The target was a DUF1499 domain-containing protein from Lewinella sp. 4G2. Its binding site consisted mostly of loops, bordered by a lysine-bearing helix.

Target sequence: MTKTLKACPNKPNCVSTQATEKQHQADPIPYTGSKEEAKTRLLSILDDTKRTTRRTVETDYIHYTFKTWPIPFTDDVEFLFDDANKVIHFRSASRVGHSDLGANRKRMNKIVSAFSAK

Starting 69-residue minibinder: QTVDEEMEDLMEQMLETMEDFSDAMAANAGDEKMMKIDLATFQEYMKIFMKTFMELMKKRMELKLFGNQ

The two are predicted to dock like this:
């Protein structure tokens, strides 16, 4: 039942809560209450975001793609719930390119802020 | 989405990219390799913004011409 998210490549266009290298590191998202309530809140935020597509929603795992415009990148944004520790792990990475000018981290910061707002 | 709304989105994305580039340059101060990569990336993005702007201007002009028919 223990799952992990895919490791970040050695490129400055990936952030992950399970990464140990500083260029990729991010803090997991804490939640209170049930996993299902947290999951519903997260899905609502993701569904309200422009240029997103829901790809997979499973019991502990969520995958969305974000398409940038006018620069045509596809970014994979994945979430993995760890209900025992009441945190959501995530990974946000561009499929192609090298530098994202901080876009993946900025995106995740916005999602975390929206999730944490009351 | 109208052409005017797309042009507004384009301008917003361009401004955000300029802010991201400025932030990246500040964050990577002293790292010449990373600064060079970020500059090349920014220059490529600006070319795409210009191309997209020209395409939207052409689309806007075509809509005005066909809309009078």
């Amino acid at each position: 039942m223990t799952k992990t998210l895919k490791a970040c490549p050695n490129k400055p266009n990936c952030v992950s809560t399970q990464a140990t290298e500083k260029q990729h590191q991010a803090d997991p998202i804490p939640y209170t209450g049930s996993k299902e309530e947290a999951k519903t809140r997260l899905l609502s935020i993701l569904d309200d975001t422009k240029r997103t597509t829901r790809r997979t929603v499973e019991t502990d795992y969520i995958h969305y793609t974000f398409k940038t415009w006018p620069i045509p990148f596809t970014d994979d944004v994945e979430f993995l719930f760890d209900d025992a520790n009441k945190v959501i792990h995530f990974r946000s990475a561009s499929r192609v390119g090298h530098s994202d000018l901080g876009a993946n981290r900025k995106r995740m910061n916005k999602i975390v802020s929206a999730f944490s707002a009351k | 989405q109208t052409v005017d709304e797309e042009m507004e989105d384009l301008m917003e994305q361009m401004l955000e990219t300029m802010e991201d580039f400025s932030d990246a340059m500040a964050a990577n101060a002293g790292d010449e390799k990373m600064m060079k990569i970020d500059l090349a990336t920014f220059q490529e993005y600006m070319k795409i913004f210009m191309k997209t702007f020209m395409e939207l201007m052409k689309k806007r002009m075509e809509l005005k011409l066909f809309g009078n028919q």

Each candidate introduced mutations into the working design, the best binder so far, and was compared with it. All structures and outcomes were computed, and none was checked by experiment.

In terms of binding the target, Asp9→Arg with Leu10→Gln presumably made the first candidate inferior to the starting design. In the binder's first helix, Asp9 had formed a salt bridge with target Lys50, while Leu10 lay against target Trp69 and Pro70. No reliable pose emerged, but charge repulsion and lost hydrophobic contact were both plausible causes.

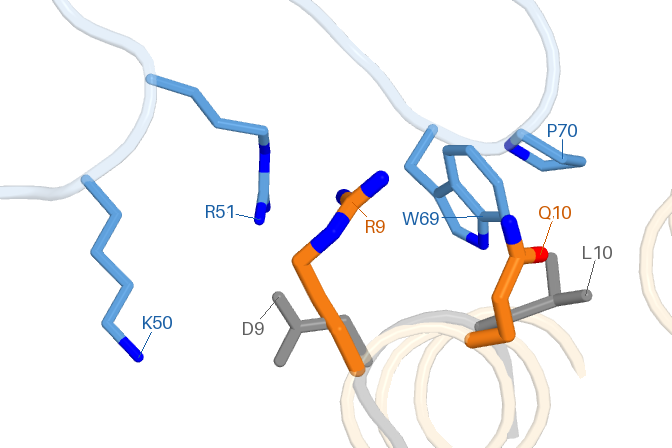
Asp9→Arg and Leu10→Gln near target Lys50, Arg51, Trp69 and Pro70, with old side chains gray, new ones orange and target residues blue. Only one of the repeated predictions is pictured each time, with dashes for its possible hydrogen bonds; some don't hold up in repeat predictions, and the text doesn't count them.

With Asp38→Glu and Ile48→Val, in the second helix, predicted affinity held. Glu38 kept the hydrogen bond to target Ser99 and the contact with Leu101, and Val48 still met target Pro70 and Ile71. Both conservative changes apparently preserved the necessary chemistry, but neither was adopted.

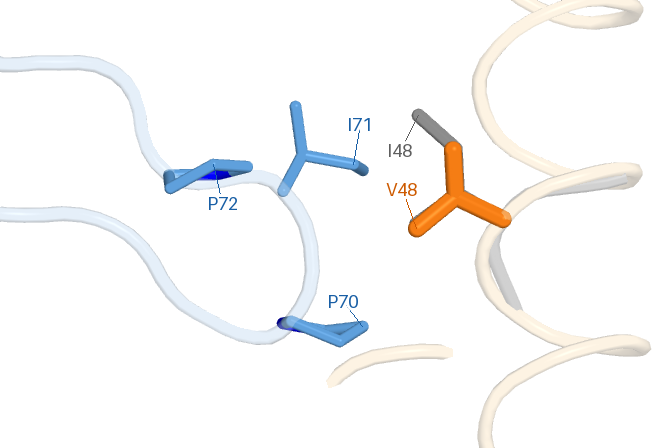
Ile48→Val beside target Pro70, Ile71 and Pro72.

For Asp9→Thr with Tyr45→Ser, the prediction was greatly weakened binding. The pair removed the charge facing target Lys50 and a second-helix ring that had covered target Ile71, Phe73 and Leu101. Either loss could have mattered, and the candidate's placement was too uncertain to interpret.

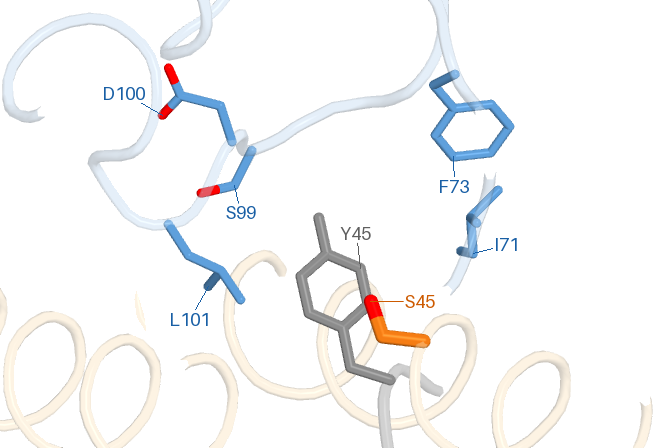
Tyr45→Ser near target Ile71, Phe73 and Leu101.

Computed affinity after Phe21→Val and Tyr45→Ile stood below that of the working design. Phe21, in the first helix, had shared target Leu101 with Tyr45. The shorter, branched replacements may have reached the target poorly, although no dependable complex was available to show this.

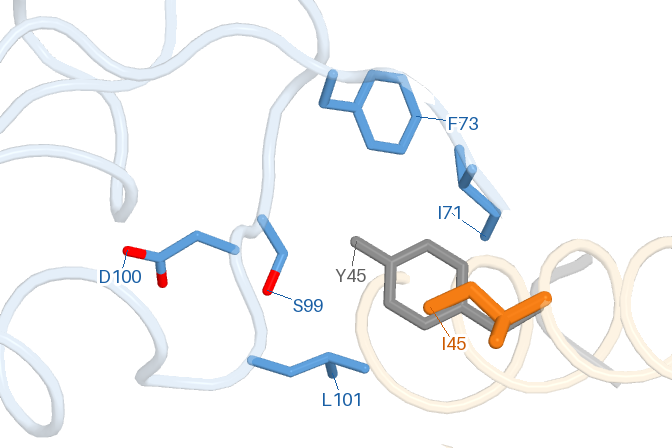
Tyr45→Ile near target Ile71, Phe73 and Leu101.

Owing to Leu10→His and Phe49→Ile, the modelled complex weakened. Leu10 and Phe49 had converged on target Pro70 from opposite helices, also touching Trp69 and Ile71, respectively. The new arrangement was unresolved, but added polarity and reduced bulk may have suited this hydrophobic loop poorly.

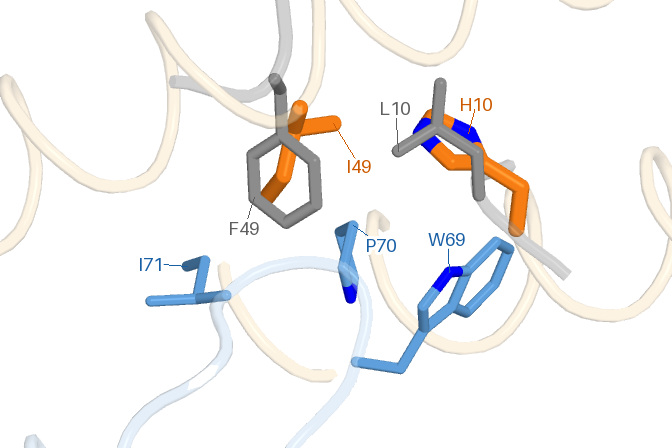
Leu10→His and Phe49→Ile around target Trp69, Pro70 and Ile71.

The Glu16→Ala, Phe21→His variant showed poorer predicted binding and no convincing pose. Alanine could not replace the salt bridges from first-helix Glu16 to target Lys106 and Lys110, and histidine offered target Leu101 a more polar ring. Their contributions could not be separated.

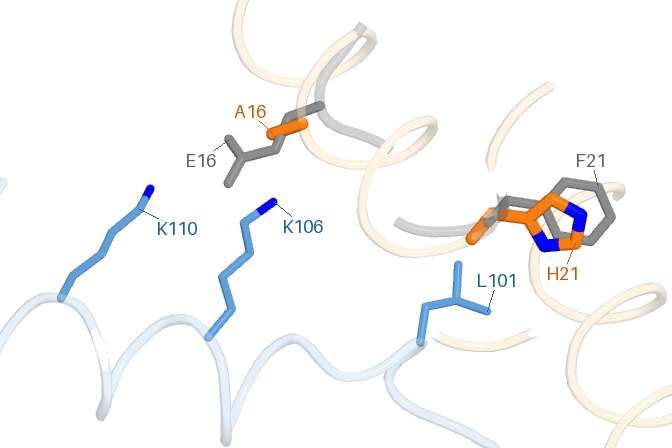
Glu16→Ala and Phe21→His near target Leu101, Lys106 and Lys110.

Leu10→Val with Asp20→Tyr presumably left the binder on par with the working design. Val10 retained target Trp69 but lost Pro70. Tyr20 lay against target Ala103 and Lys106, giving up the Leu101 contact and Lys106 salt bridge. Binder Glu16 also lost its bridge to Lys106, but binder Asp23 formed one, and binder Gln13 hydrogen-bonded to the target Trp69 backbone. These gains perhaps offset the losses, and the starting design was retained.

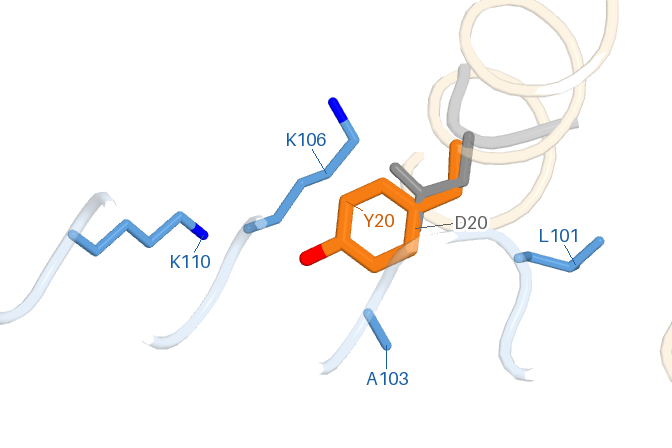
Asp20→Tyr near target Leu101, Ala103, Lys106 and Lys110.

As a result of Thr41→Val and Phe49→Asn, expected affinity decreased. Second-helix Thr41 had rested on target Ser99 and Leu101, and valine kept its shape without the hydroxyl. Asparagine replaced the ring against target Pro70 and Ile71 with a small amide, a likely mismatch, though no trustworthy pose confirmed it.

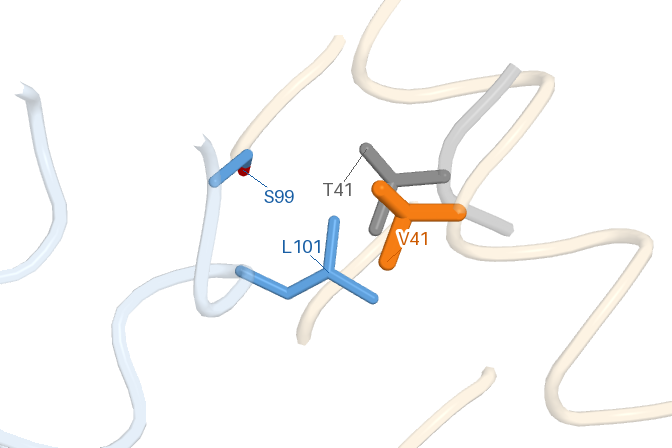
Thr41→Val beside target Ser99 and Leu101.

Glu6→Gln with Asp9→Glu was predicted to improve binding. First-helix position 6 only grazed target Trp69 before and after. Glu9 kept the contacts with target Trp69 and Lys50 and added a salt bridge to Arg51, suggesting that the longer acid reached this basic patch better. This candidate became the working design.

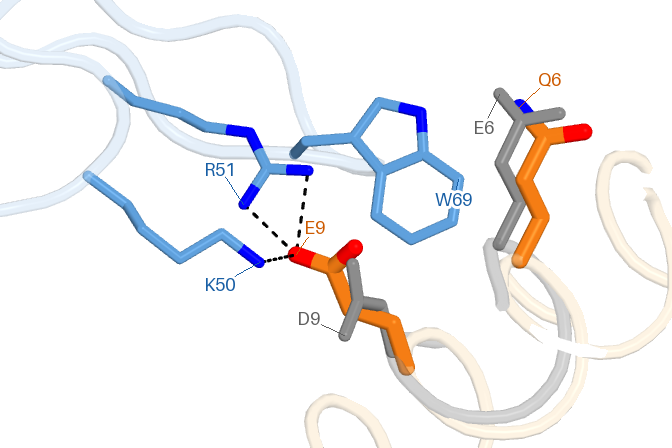
Asp9→Glu and Glu6→Gln near target Lys50, Arg51 and Trp69.

Modelled affinity after Glu9→Asp and Asp38→Tyr fell below that of the new working design. Asp9 bridged to target Arg51 but no longer to Lys50. Tyr38 touched target Pro12, Ser99 and Leu101 but lost the Ser99 hydrogen bond. The added bulk apparently did not compensate for the lost polar interactions.

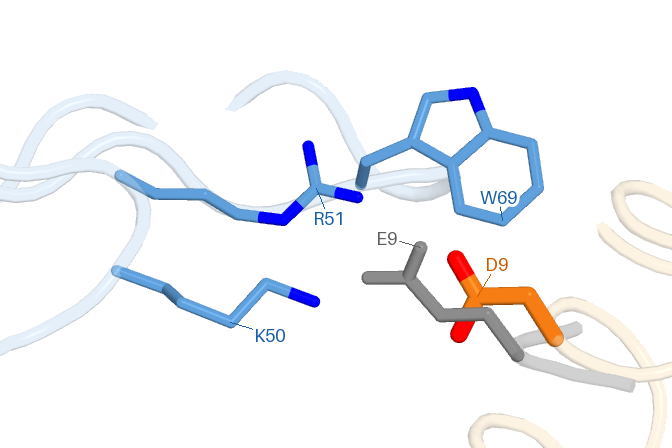
Glu9→Asp near target Lys50, Arg51 and Trp69.

Owing to Gln13→Leu and Met34→Val, the predicted complex weakened sharply. First-helix Gln13 had touched target Pro70, and second-helix Met34 had touched target Pro12. Leucine removed hydrogen-bonding capacity and valine shortened the reach, but without a credible pose the cause remained open.

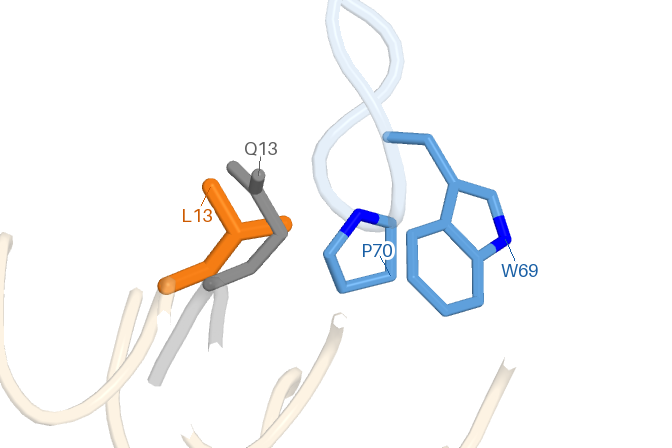
Gln13→Leu beside target Trp69 and Pro70.

The Gln13→Asn, Tyr45→Lys variant showed better computed binding and became the working design. Asn13 left target Pro70 for Thr68 and hydrogen-bonded to the Trp69 backbone. Lys45 kept only target Ile71, perhaps through its long aliphatic stem, while binder Glu44 took over Phe73. Binder Gln6 and Thr52 settled against target Trp69, and binder Glu9 lost its Lys50 bridge. The closer fit to the loop may have outweighed the losses, and the tyrosine was evidently dispensable here.

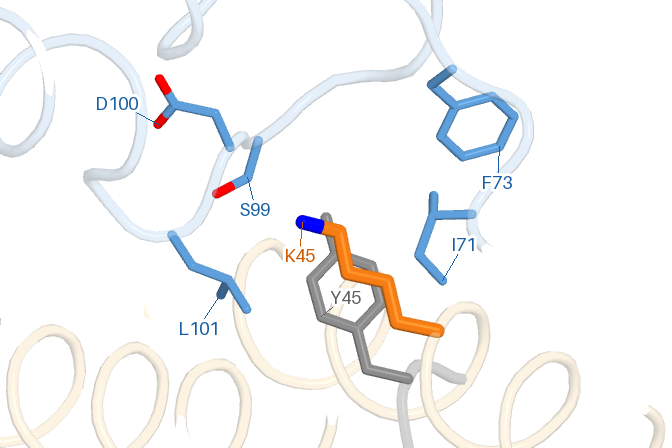
Tyr45→Lys near target Ile71, Phe73 and Leu101.

Met34→Glu with Ile37→His presumably made the binder superior to the working design. Glu34 exchanged contact with target Pro12 for a hydrogen bond to His98, which second-helix His37 touched as isoleucine had. Binder Thr41 gained a hydrogen bond to the target Ser99 backbone. Polar partners seemed to suit this loop, and both mutations were carried forward.

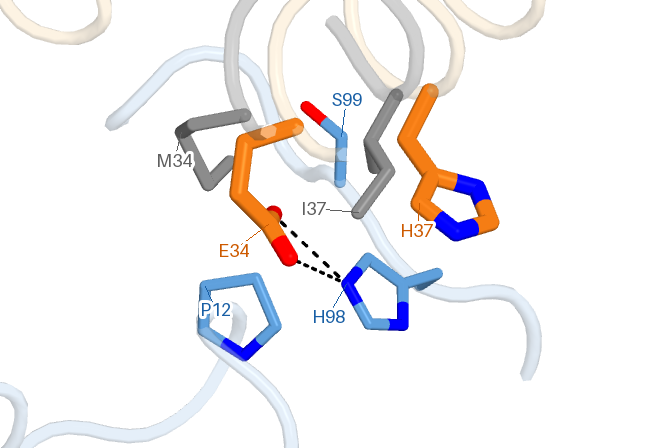
Ile37→His and Met34→Glu near target Pro12, His98 and Ser99.

As a result of Asp20→Leu and Phe53→Tyr, predicted affinity dropped steeply. Leu20 touched target Leu101, Ala103 and Lys106 but could not form a salt bridge. Binder Glu16 also lost its Lys106 bridge, binder Asn13 left target Thr68, and binder Thr41 lost its backbone hydrogen bond. Binder Lys45 gained target Leu101, apparently to little benefit. Second-helix position 53 made no lasting target contact with either ring.

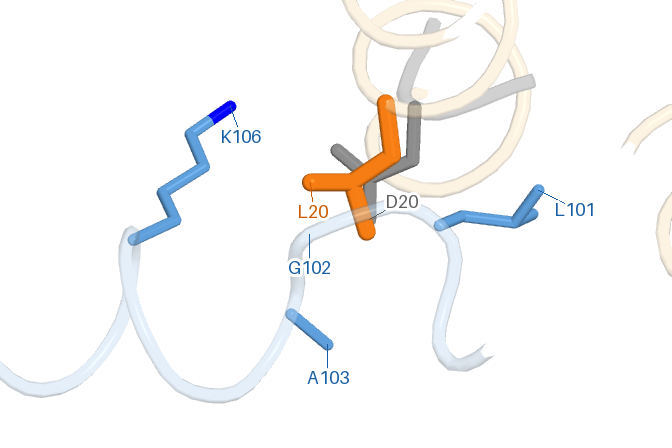
Asp20→Leu near target Leu101, Ala103 and Lys106.

For Phe21→Tyr with Ala27→Val, the prediction was essentially unchanged binding. Tyr21 still lay against target Leu101, suggesting that a large aromatic ring sufficed, and first-helix position 27 stayed off the interface. Neither mutation was kept.

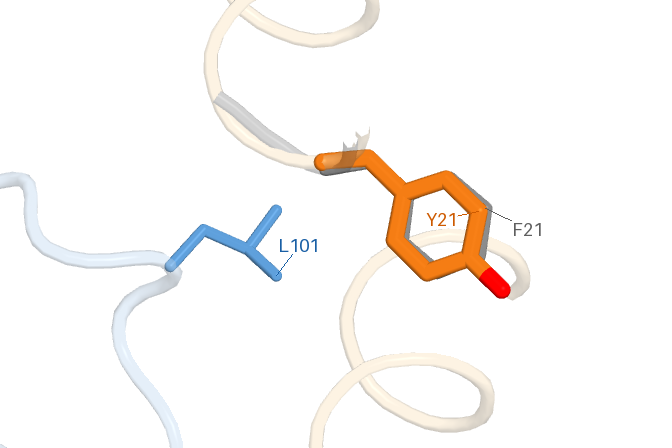
Phe21→Tyr beside target Leu101.

Expected affinity after Asp20→Leu and Ala26→Lys stood below that of the working design. Leu20 again traded the salt bridge to target Lys106 for nonpolar contact, whereas first-helix position 26 had no steady target partner. The recurrence pointed to the lost charge pairing, which binder Asp23 had replaced in the earlier Tyr20 candidate.

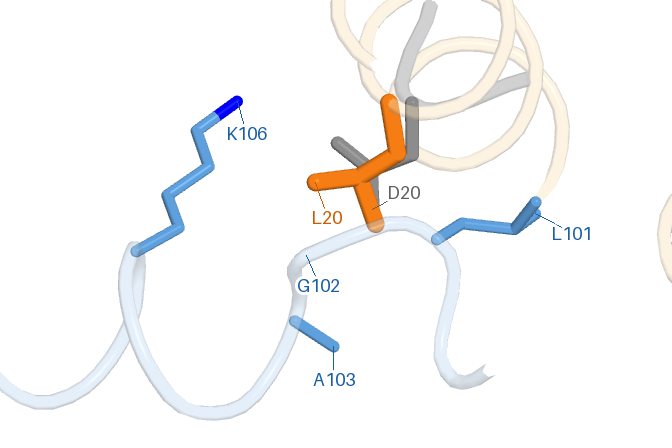
Asp20→Leu near target Leu101, Gly102, Ala103 and Lys106.

With Asp4→Glu and Glu8→Val, the modelled complex stayed about as strong as before. Neither first-helix position engaged the target consistently before or after, which probably explained the tolerance. The working design was retained.

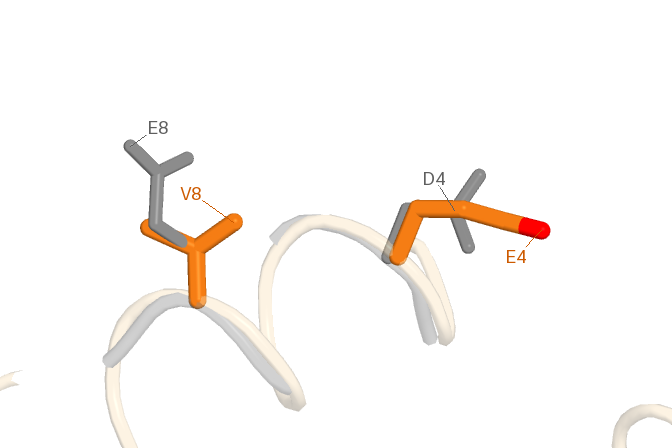
Asp4→Glu and Glu8→Val, with no target residue close enough to be drawn.

The best design overall carried Glu6→Gln, Asp9→Glu, Gln13→Asn, Met34→Glu, Ile37→His and Tyr45→Lys. It had a confidently modelled interface and was predicted to bind far better than the starting design.

Final sequence: QTVDEQMEELMENMLETMEDFSDAMAANAGDEKEMKHDLATFQEKMKIFMKTFMELMKKRMELKLFGNQ

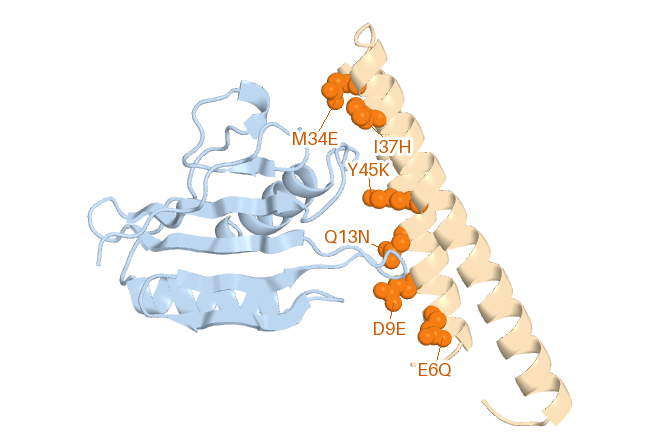
The whole final complex, with the target pale blue, the binder pale orange and side chains that differ from the start as orange spheres.

The predictions favored a hydrophobic center bordered by matched polar groups, although paired mutations left individual contributions uncertain. Binder Leu10, Ile48, Phe49 and Thr52 covered the target loop from Trp69 to Ile71, joined by Lys45, and Asn13 bonded to its backbone. Target Leu101 was best met by phenylalanine or tyrosine at binder position 21. The target's basic residues called for acids: binder Glu9 for Arg51, and Glu16 and Asp20 for the Lys106 and Lys110 patch. Target His98 and Ser99 suited the polar binder residues Glu34, His37, Asp38 and Thr41.

The predictions argued against removing those acids without another to take their place, putting polar residues at binder position 10, or shrinking Phe21 or Phe49. Serine or isoleucine at position 45, leucine at 13, valine at 34 and tyrosine at 38 also appeared only in candidates expected to bind more weakly.